# Substitutions in an antibody Fv against a Streptomyces anti-sigma factor antagonist

The target was an anti-sigma factor antagonist from Streptomyces.

Target sequence: MHPGARAWQTRGTCPGPNRTGERSEDTVTQSHPAQPGPLSTSYTTADGVRVVTLCGDLDHDARNRVGDLLTPPVGDGPARTVADLTGVTFMDSSGINLLIIAYKAAAASEGWVRVAGAQAPVRRVMDMVGLDAIIRCYPTVDQALAG

Starting Fv, numbered sequentially along each chain: VH: QVQLQQSGADLVRPGASVKLSCTASGFSFENYWMHWVKQRPEQGLEWIGRILDIIDITKYAPKFQDKATLTADTSSNTAYLQLSSLTSEDTAVYYCGRQGYGPSWGQGTTLTVSS VL: DIVMTQSQKLMSTSVGDRVSITCKASQIVDDKVAWYQQKPGQSPKPLIYLASNRHTGVPDRFTGSGSGTDFTLTINNVQSDDLADYFCLQRKPDPFTFGAGTKLELK

Predicted structure:
Amino acid sequence: MHPGARAWQTRGTCPGPNRTGERSEDTVTQSHPAQPGPLSTSYTTADGVRVVTLCGDLDHDARNRVGDLLTPPVGDGPARTVADLTGVTFMDSSGINLLIIAYKAAAASEGWVRVAGAQAPVRRVMDMVGLDAIIRCYPTVDQALAG
Amino acid sequence: QVQLQQSGADLVRPGASVKLSCTASGFSFENYWMHWVKQRPEQGLEWIGRILDIIDITKYAPKFQDKATLTADTSSNTAYLQLSSLTSEDTAVYYCGRQGYGPSWGQGTTLTVSS
Amino acid sequence: DIVMTQSQKLMSTSVGDRVSITCKASQIVDDKVAWYQQKPGQSPKPLIYLASNRHTGVPDRFTGSGSGTDFTLTINNVQSDDLADYFCLQRKPDPFTFGAGTKLELK
């Protein structure tokens, strides 16, 4: 079975969000029970840096999809990752934990993790919990790549 | 409901060490910076340091580098502040706090160092 | 270490007044300033983060403003329940540092 493993290598653009019935007034008629929309993920590599693009909610349900993308296998040389959060509008403690674990894995190889494009709600969560002390945030992917 | 419960008041002799505790309920504290703060009437609030348990990082104010040790026990959801070589200058109220959401400070522990 | 200066140690006010408590950082701290309220015998209560954002449950009569080095906590329509000590805190570099506090009391 070929699981479509290379579908994740798009050019840093988010697929459109799932069609949801969620409008400005939070209707639930279109939602299946309690499940957030599926998180979309992709990545590219530029000059030895993985650029991981996440679209949707970065929460408990994201753990299985995101963990390996943000923490690449042990390899040769420093793991360097930009997490592109432009398409992320919600992040909870599970999302915070994923980023912390990615940081720890990268630091073990003298690499780094940087965040790009975090929207105001996500930036406030990161500041509130102090994540910006270990993971620096940039307005754009290009700025995160330049460091 | 997020709560931080600190250990009770303690009276200790100069030269001793003490270990103050801060137990979290309503959240898993390992994912948050847990802070310790000292308060004396004349000196105000002084930041001691912080610990992020899940990746075992501690940071200290330089003033407390040789006085304080921050540790955590993930299984009991408890953070600790150890103070060594106690003097009367260590007599204070000590608070723990979670960085982040809402009301996030413990009730404080009064430490009295007296001969 | 960044020094946070609250030049007003004591402010007297009346219910219904508008008061402004100031805090000045010795170096640029951007918007990484928080405000806390402390009543006698209680632990500090968070009011404001990132200079201007209210924590959940904080009444909207509390507002924070400023960036860089100059910060203000404004209390509109002061209530008797607002009589407390108020501290600013910078959170940009370690070590985190507090202002010495401003006591708000009733005339």

All structures were computer models, and the effects on binding were predicted from those models rather than measured.

## VH CDR-H1 beside target V129

According to the prediction, the first candidate, VH Y32R, bound the target better than the starting design. In CDR-H1, the tyrosine had rested against target V129, and the arginine kept that contact. Elsewhere, VH N31 gained a hydrogen bond to target S93, and VH I57 came to lie against target Y103.

Arginine has an aliphatic stem that can cover a valine while its charged tip stays in polar surroundings. Because the new contacts arose at other positions, the benefit may have come from a small change in how the loops were seated. This candidate became the template, the design on which further substitutions were made.

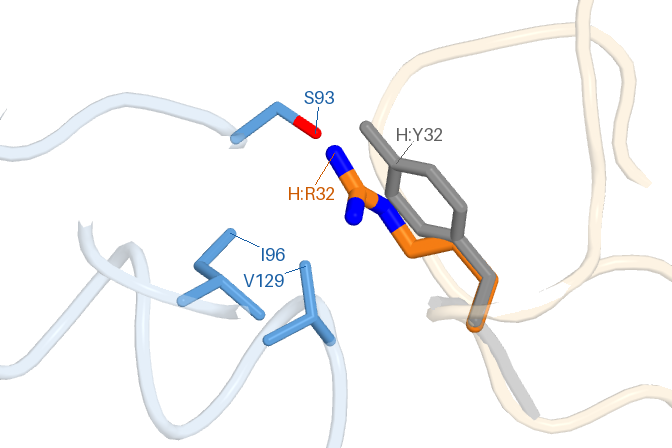
VH Y32R is shown with the old side chain in gray, the new one in orange and target S93, I96 and V129 in blue. Dashes in these pictures mark polar contacts in a single prediction; the discussion ignores those that don't recur across predictions.

## VH and VL around target R124 to G130

The double substitution VH Q99L/VL L50R was predicted to be highly unfavorable for binding. In the template, VH Q99 of CDR-H3 lay against target V129, and VL L50 of CDR-L2 lay against target R124 and D127. The candidate could not be placed reliably on the target, so its contacts were unknown.

Leucine removed the glutamine's capacity for side-chain hydrogen bonds. Arginine, although a possible partner for target D127, brought bulk and positive charge close to target R124. Either change could have been responsible, and neither was kept.

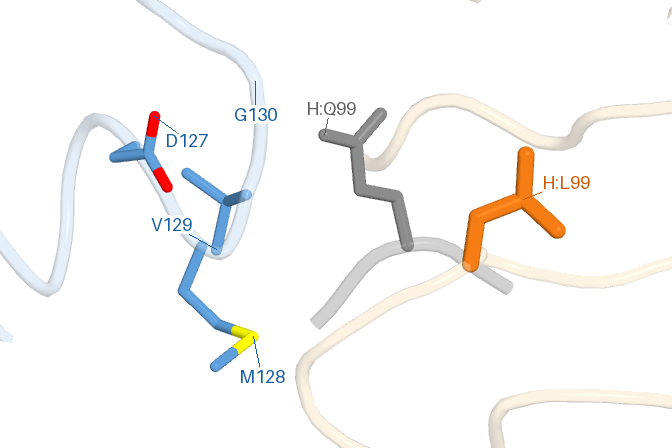
VH Q99L is shown with target D127, M128, V129 and G130, with the candidate laid onto the template's pose.

Giving the binder VL Y49R was expected to impair its engagement with the target severely. This framework tyrosine had contacted target M128, whereas the arginine candidate yielded no trustworthy model of the complex. Methionine pairs well with aromatic and other nonpolar surfaces, so a charged group probably fitted this site poorly. The template kept its tyrosine.

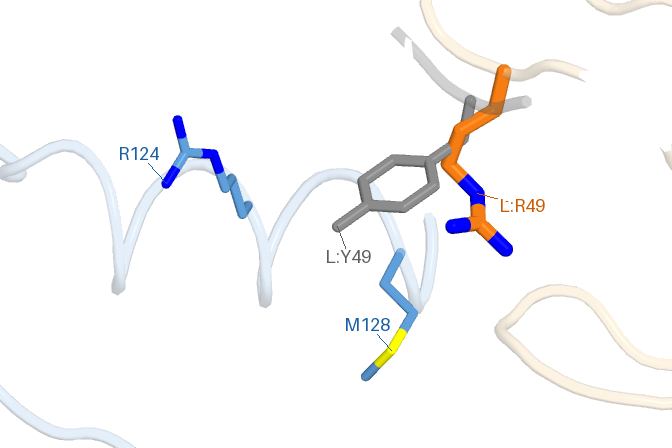
VL Y49R is shown with target R124 and M128.

Between VL Y49I and the template, predicted binding was roughly a tie. Isoleucine took over the tyrosine's contact with target M128, and neighboring VL L50 also reached that methionine. The position thus appeared to need a nonpolar surface more than a ring or a hydroxyl group. The substitution was not carried forward.

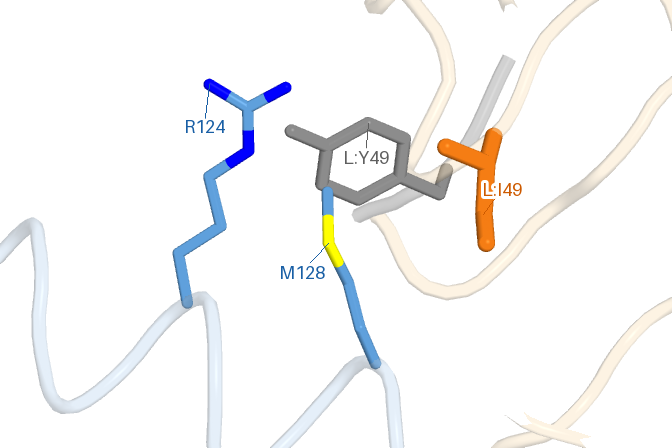
VL Y49I is shown with target R124 and M128.

With VH W33V, the candidate ranked below the template in predicted binding. The CDR-H1 tryptophan had formed a hydrogen bond to the backbone of target G130 and covered target G130 and A133. Valine still touched the glycine but lost the hydrogen bond and the alanine contact.

The surrounding interface also shifted. VH L52 reached target I134, VH Q99 reached target G130, and VH I54 exchanged its contact with target I101 for a backbone hydrogen bond to target K104. Meanwhile, VH N31 lost its hydrogen bond to target S93, and VH R32 parted from target V129. The gains apparently did not make up for the indole, which combines a broad face with a hydrogen-bond donor. Tryptophan was retained.

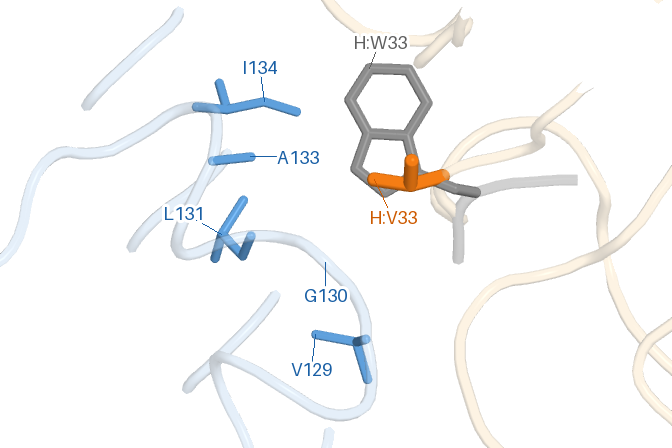
VH W33V is shown with target V129, G130, L131, A133 and I134.

VH Q99H looked like a step backward for modelled binding. Histidine preserved the glutamine's contact with target V129 and extended to target G130, but VH I54 no longer met target I101, and VL Y49 no longer met target M128. The rigid ring may have been harder to accommodate than a flexible amide, gaining local contact at the expense of the wider fit. The template was unchanged.

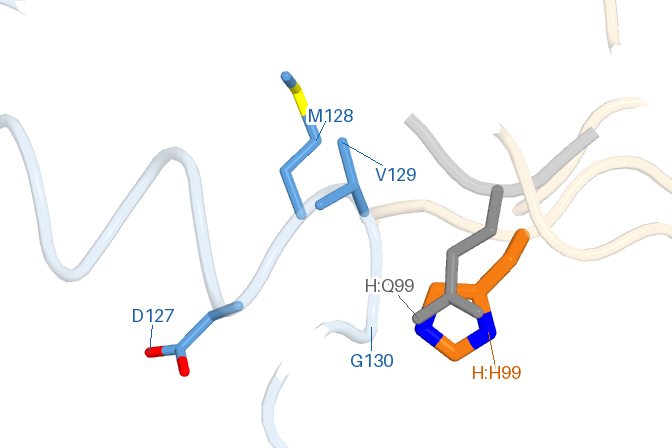
VH Q99H is shown with target D127, M128, V129 and G130.

According to the prediction, the VL Y49F candidate bound about as well as the template. Phenylalanine lay against target M128 as tyrosine had, although VH I54 lost its contact with target I101. The hydroxyl group seemed dispensable, consistent with a site that accepted isoleucine but not arginine. Tyrosine stayed in the template.

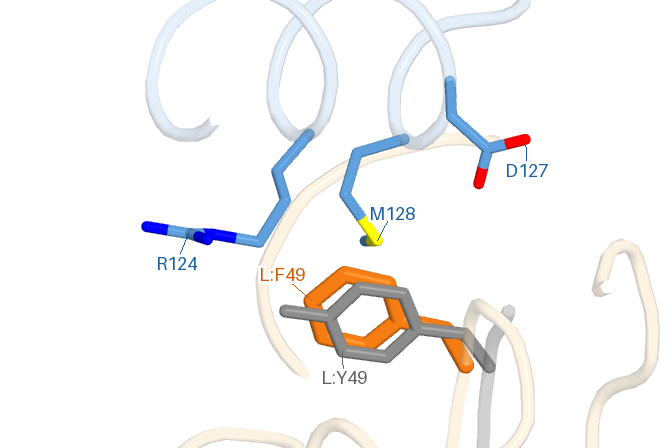
VL Y49F is shown with target R124, D127 and M128.

VL H55M was computed to be essentially neutral for binding. Both the CDR-L2 histidine and the methionine that replaced it touched target M128, and no other contact changed. Side chains of similar size but different polarity appeared to serve equally well here, and the substitution was not adopted.

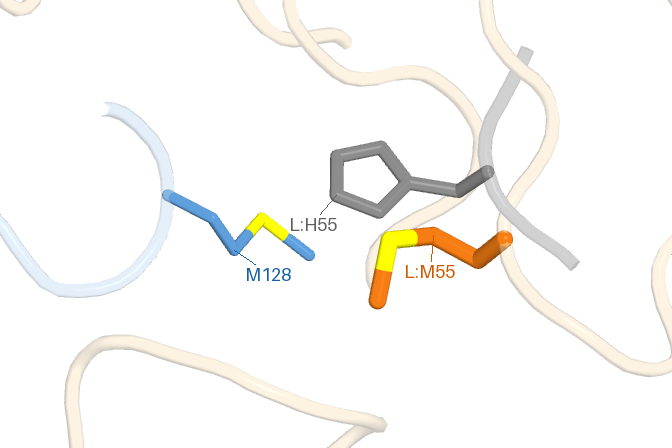
VL H55M is shown with target M128.

## Charged side chains in CDR-L1 and CDR-H2

Introducing VL K32H was expected to weaken the binder's engagement with the target. The CDR-L1 lysine had formed salt bridges with target D127 and D132, whereas histidine merely rested against target D127. Histidine is shorter and mostly uncharged at neutral pH, so it probably lacked both the reach and the charge that suited this acidic patch. Lysine was kept.

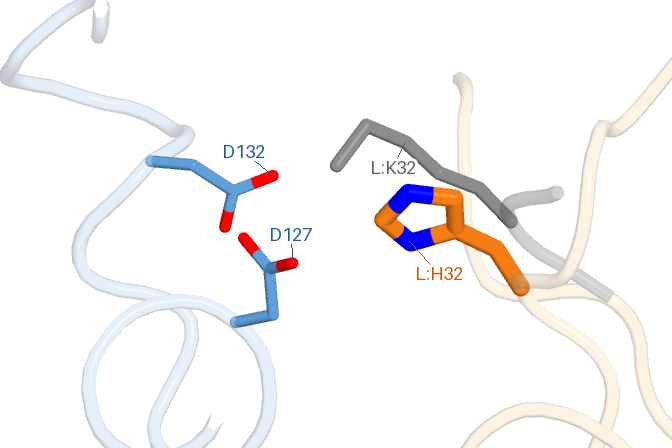
VL K32H is shown with target D127 and D132.

Between VH R50F and the template, the predicted advantage went to the template by a wide margin. The CDR-H2 arginine had only grazed target A133, yet no dependable binding orientation emerged for the phenylalanine candidate. So slight a contact did not explain the result. The arginine may have supported nearby loops or contributed useful charge, and it remained in place.

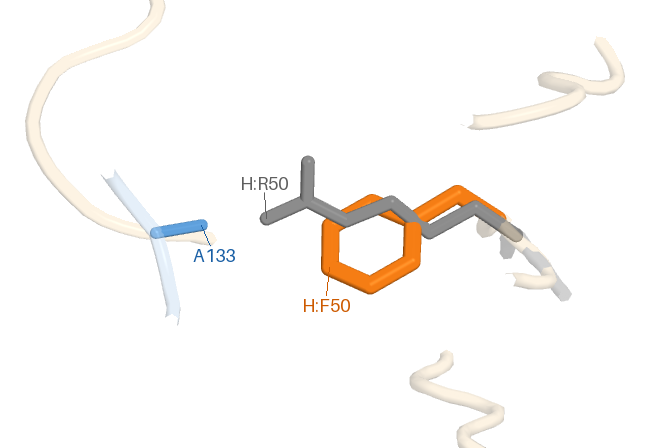
VH R50F is shown with target A133.

## CDR-H3 and CDR-L3 near target M128

With VH Y101D/VL R91Q, the candidate ranked above the template in predicted binding. In CDR-H3, aspartate maintained the contact that tyrosine had made with target M128. In CDR-L3, arginine had been in marginal contact with target D127, and glutamine made no persistent contact with the target.

These contacts did not account for the gain. The pair reduced bulk and made the Fv more negative, which might have suited the basic target residues R123 and R124. Neither substitution was tried alone, so neither could be credited separately. Both entered the template alongside VH Y32R.

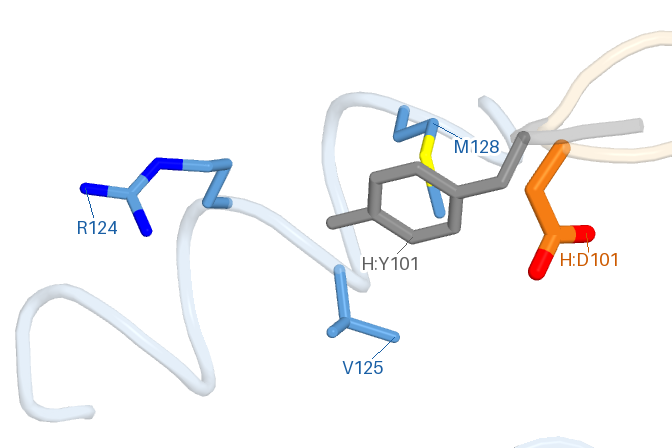
VH Y101D is shown with target R124, V125 and M128.

Against this new template, VH G100V looked like a setback for computed binding. Glycine and valine alike only brushed target M128 and V129, so the contacts offered no explanation. Glycine permits backbone conformations that a beta-branched residue disfavors, and CDR-H3 may have relied on that freedom. Glycine was retained.

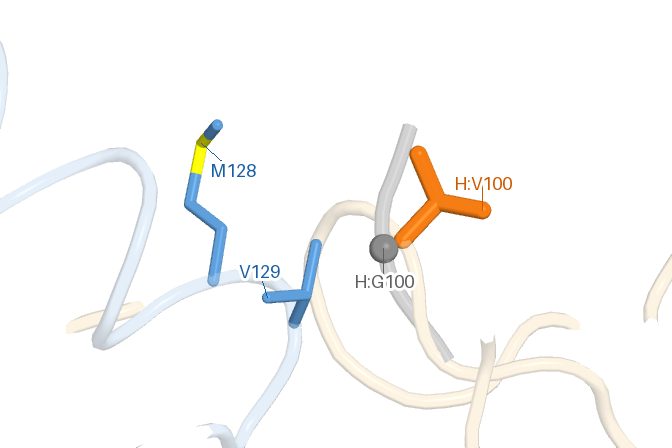
VH G100V is shown with target M128 and V129.

## CDR-H2 and CDR-H1 along target S93 to K104

The prediction had the VH I57H candidate binding much as the template did. The CDR-H2 isoleucine had lain against target Y103, while histidine made only glancing contact with target Y103 and I134. VH R32 gained a contact with target I96, and VH I55 gained one with target I134. In return, VH N31 lost its hydrogen bond to target S93, and VH L52 and VH I55 withdrew from target I100. The gains and losses plausibly cancelled out, and the template kept isoleucine.

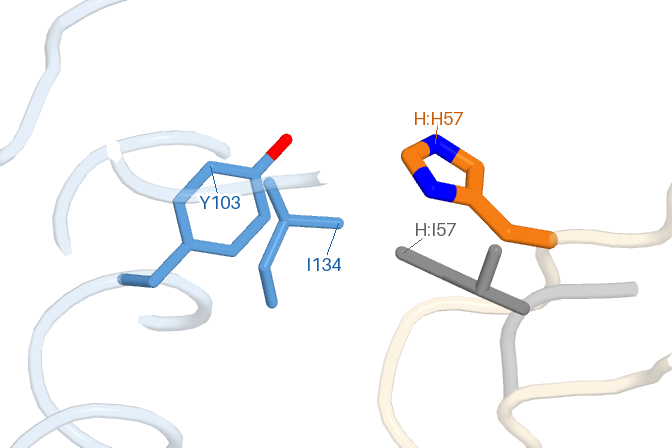
VH I57H is shown with target Y103 and I134.

VH N31I was predicted to be favorable for binding. The CDR-H1 asparagine had formed a hydrogen bond to target S93. Isoleucine instead lay against target N97 and I100 and made a backbone hydrogen bond to target N97. VH F29 also gained a backbone hydrogen bond to that residue, and VH E30 settled against target S93 and hydrogen-bonded to it. VH L52 and VH I55 lost contact with target I100.

The nonpolar side chain seemed to seat CDR-H1 more closely along the helix, covering target I100 while a neighbor took over the asparagine's polar role. The substitution was carried forward.

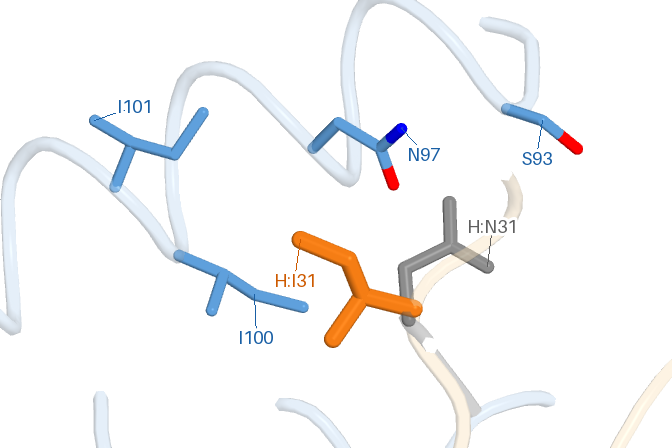
VH N31I is shown with target S93, N97, I100 and I101.

## The whole interface

The best design combined VH N31I/Y32R/Y101D with VL R91Q, and it was predicted to bind far better than the starting Fv, with a confidently modelled interface.

Final Fv: VH: QVQLQQSGADLVRPGASVKLSCTASGFSFEIRWMHWVKQRPEQGLEWIGRILDIIDITKYAPKFQDKATLTADTSSNTAYLQLSSLTSEDTAVYYCGRQGDGPSWGQGTTLTVSS VL: DIVMTQSQKLMSTSVGDRVSITCKASQIVDDKVAWYQQKPGQSPKPLIYLASNRHTGVPDRFTGSGSGTDFTLTINNVQSDDLADYFCLQQKPDPFTFGAGTKLELK

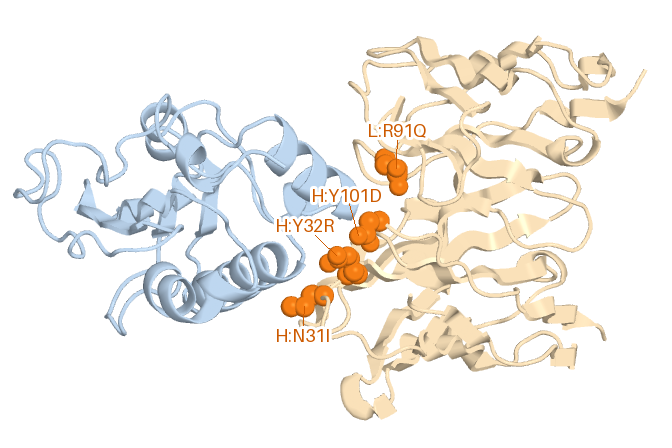
The final complex is shown with the target in pale blue, the binder in pale orange and the side chains that differ from the start as orange spheres.

Along the target helix from S93 to K104, the predictions favored a CDR-H1 that mixed nonpolar and polar contacts. Isoleucine at VH 31 covered target N97 and I100, while VH E30 and VH R32 hydrogen-bonded to target S93. VH I55 and VH I57 lay against target Y103, although VH 57 also tolerated histidine.

Around target D127 to I134, they favored tryptophan at VH 33 and glutamine at VH 99, which in the final model hydrogen-bonded to the backbones of target G130 and M128, respectively. They also favored a long cationic side chain at VL 32 for target D127 and D132, and an aromatic or aliphatic one at VL 49 for target M128. Aspartate at VH 101 and glutamine at VL 91 were supported only as a pair.

The predictions argued against shrinking VH W33 to valine, placing histidine at VH 99 or VL 32, and replacing VH G100 with valine. The largest predicted losses came from arginine at VL 49, phenylalanine at VH 50 and the combination VH Q99L/VL L50R.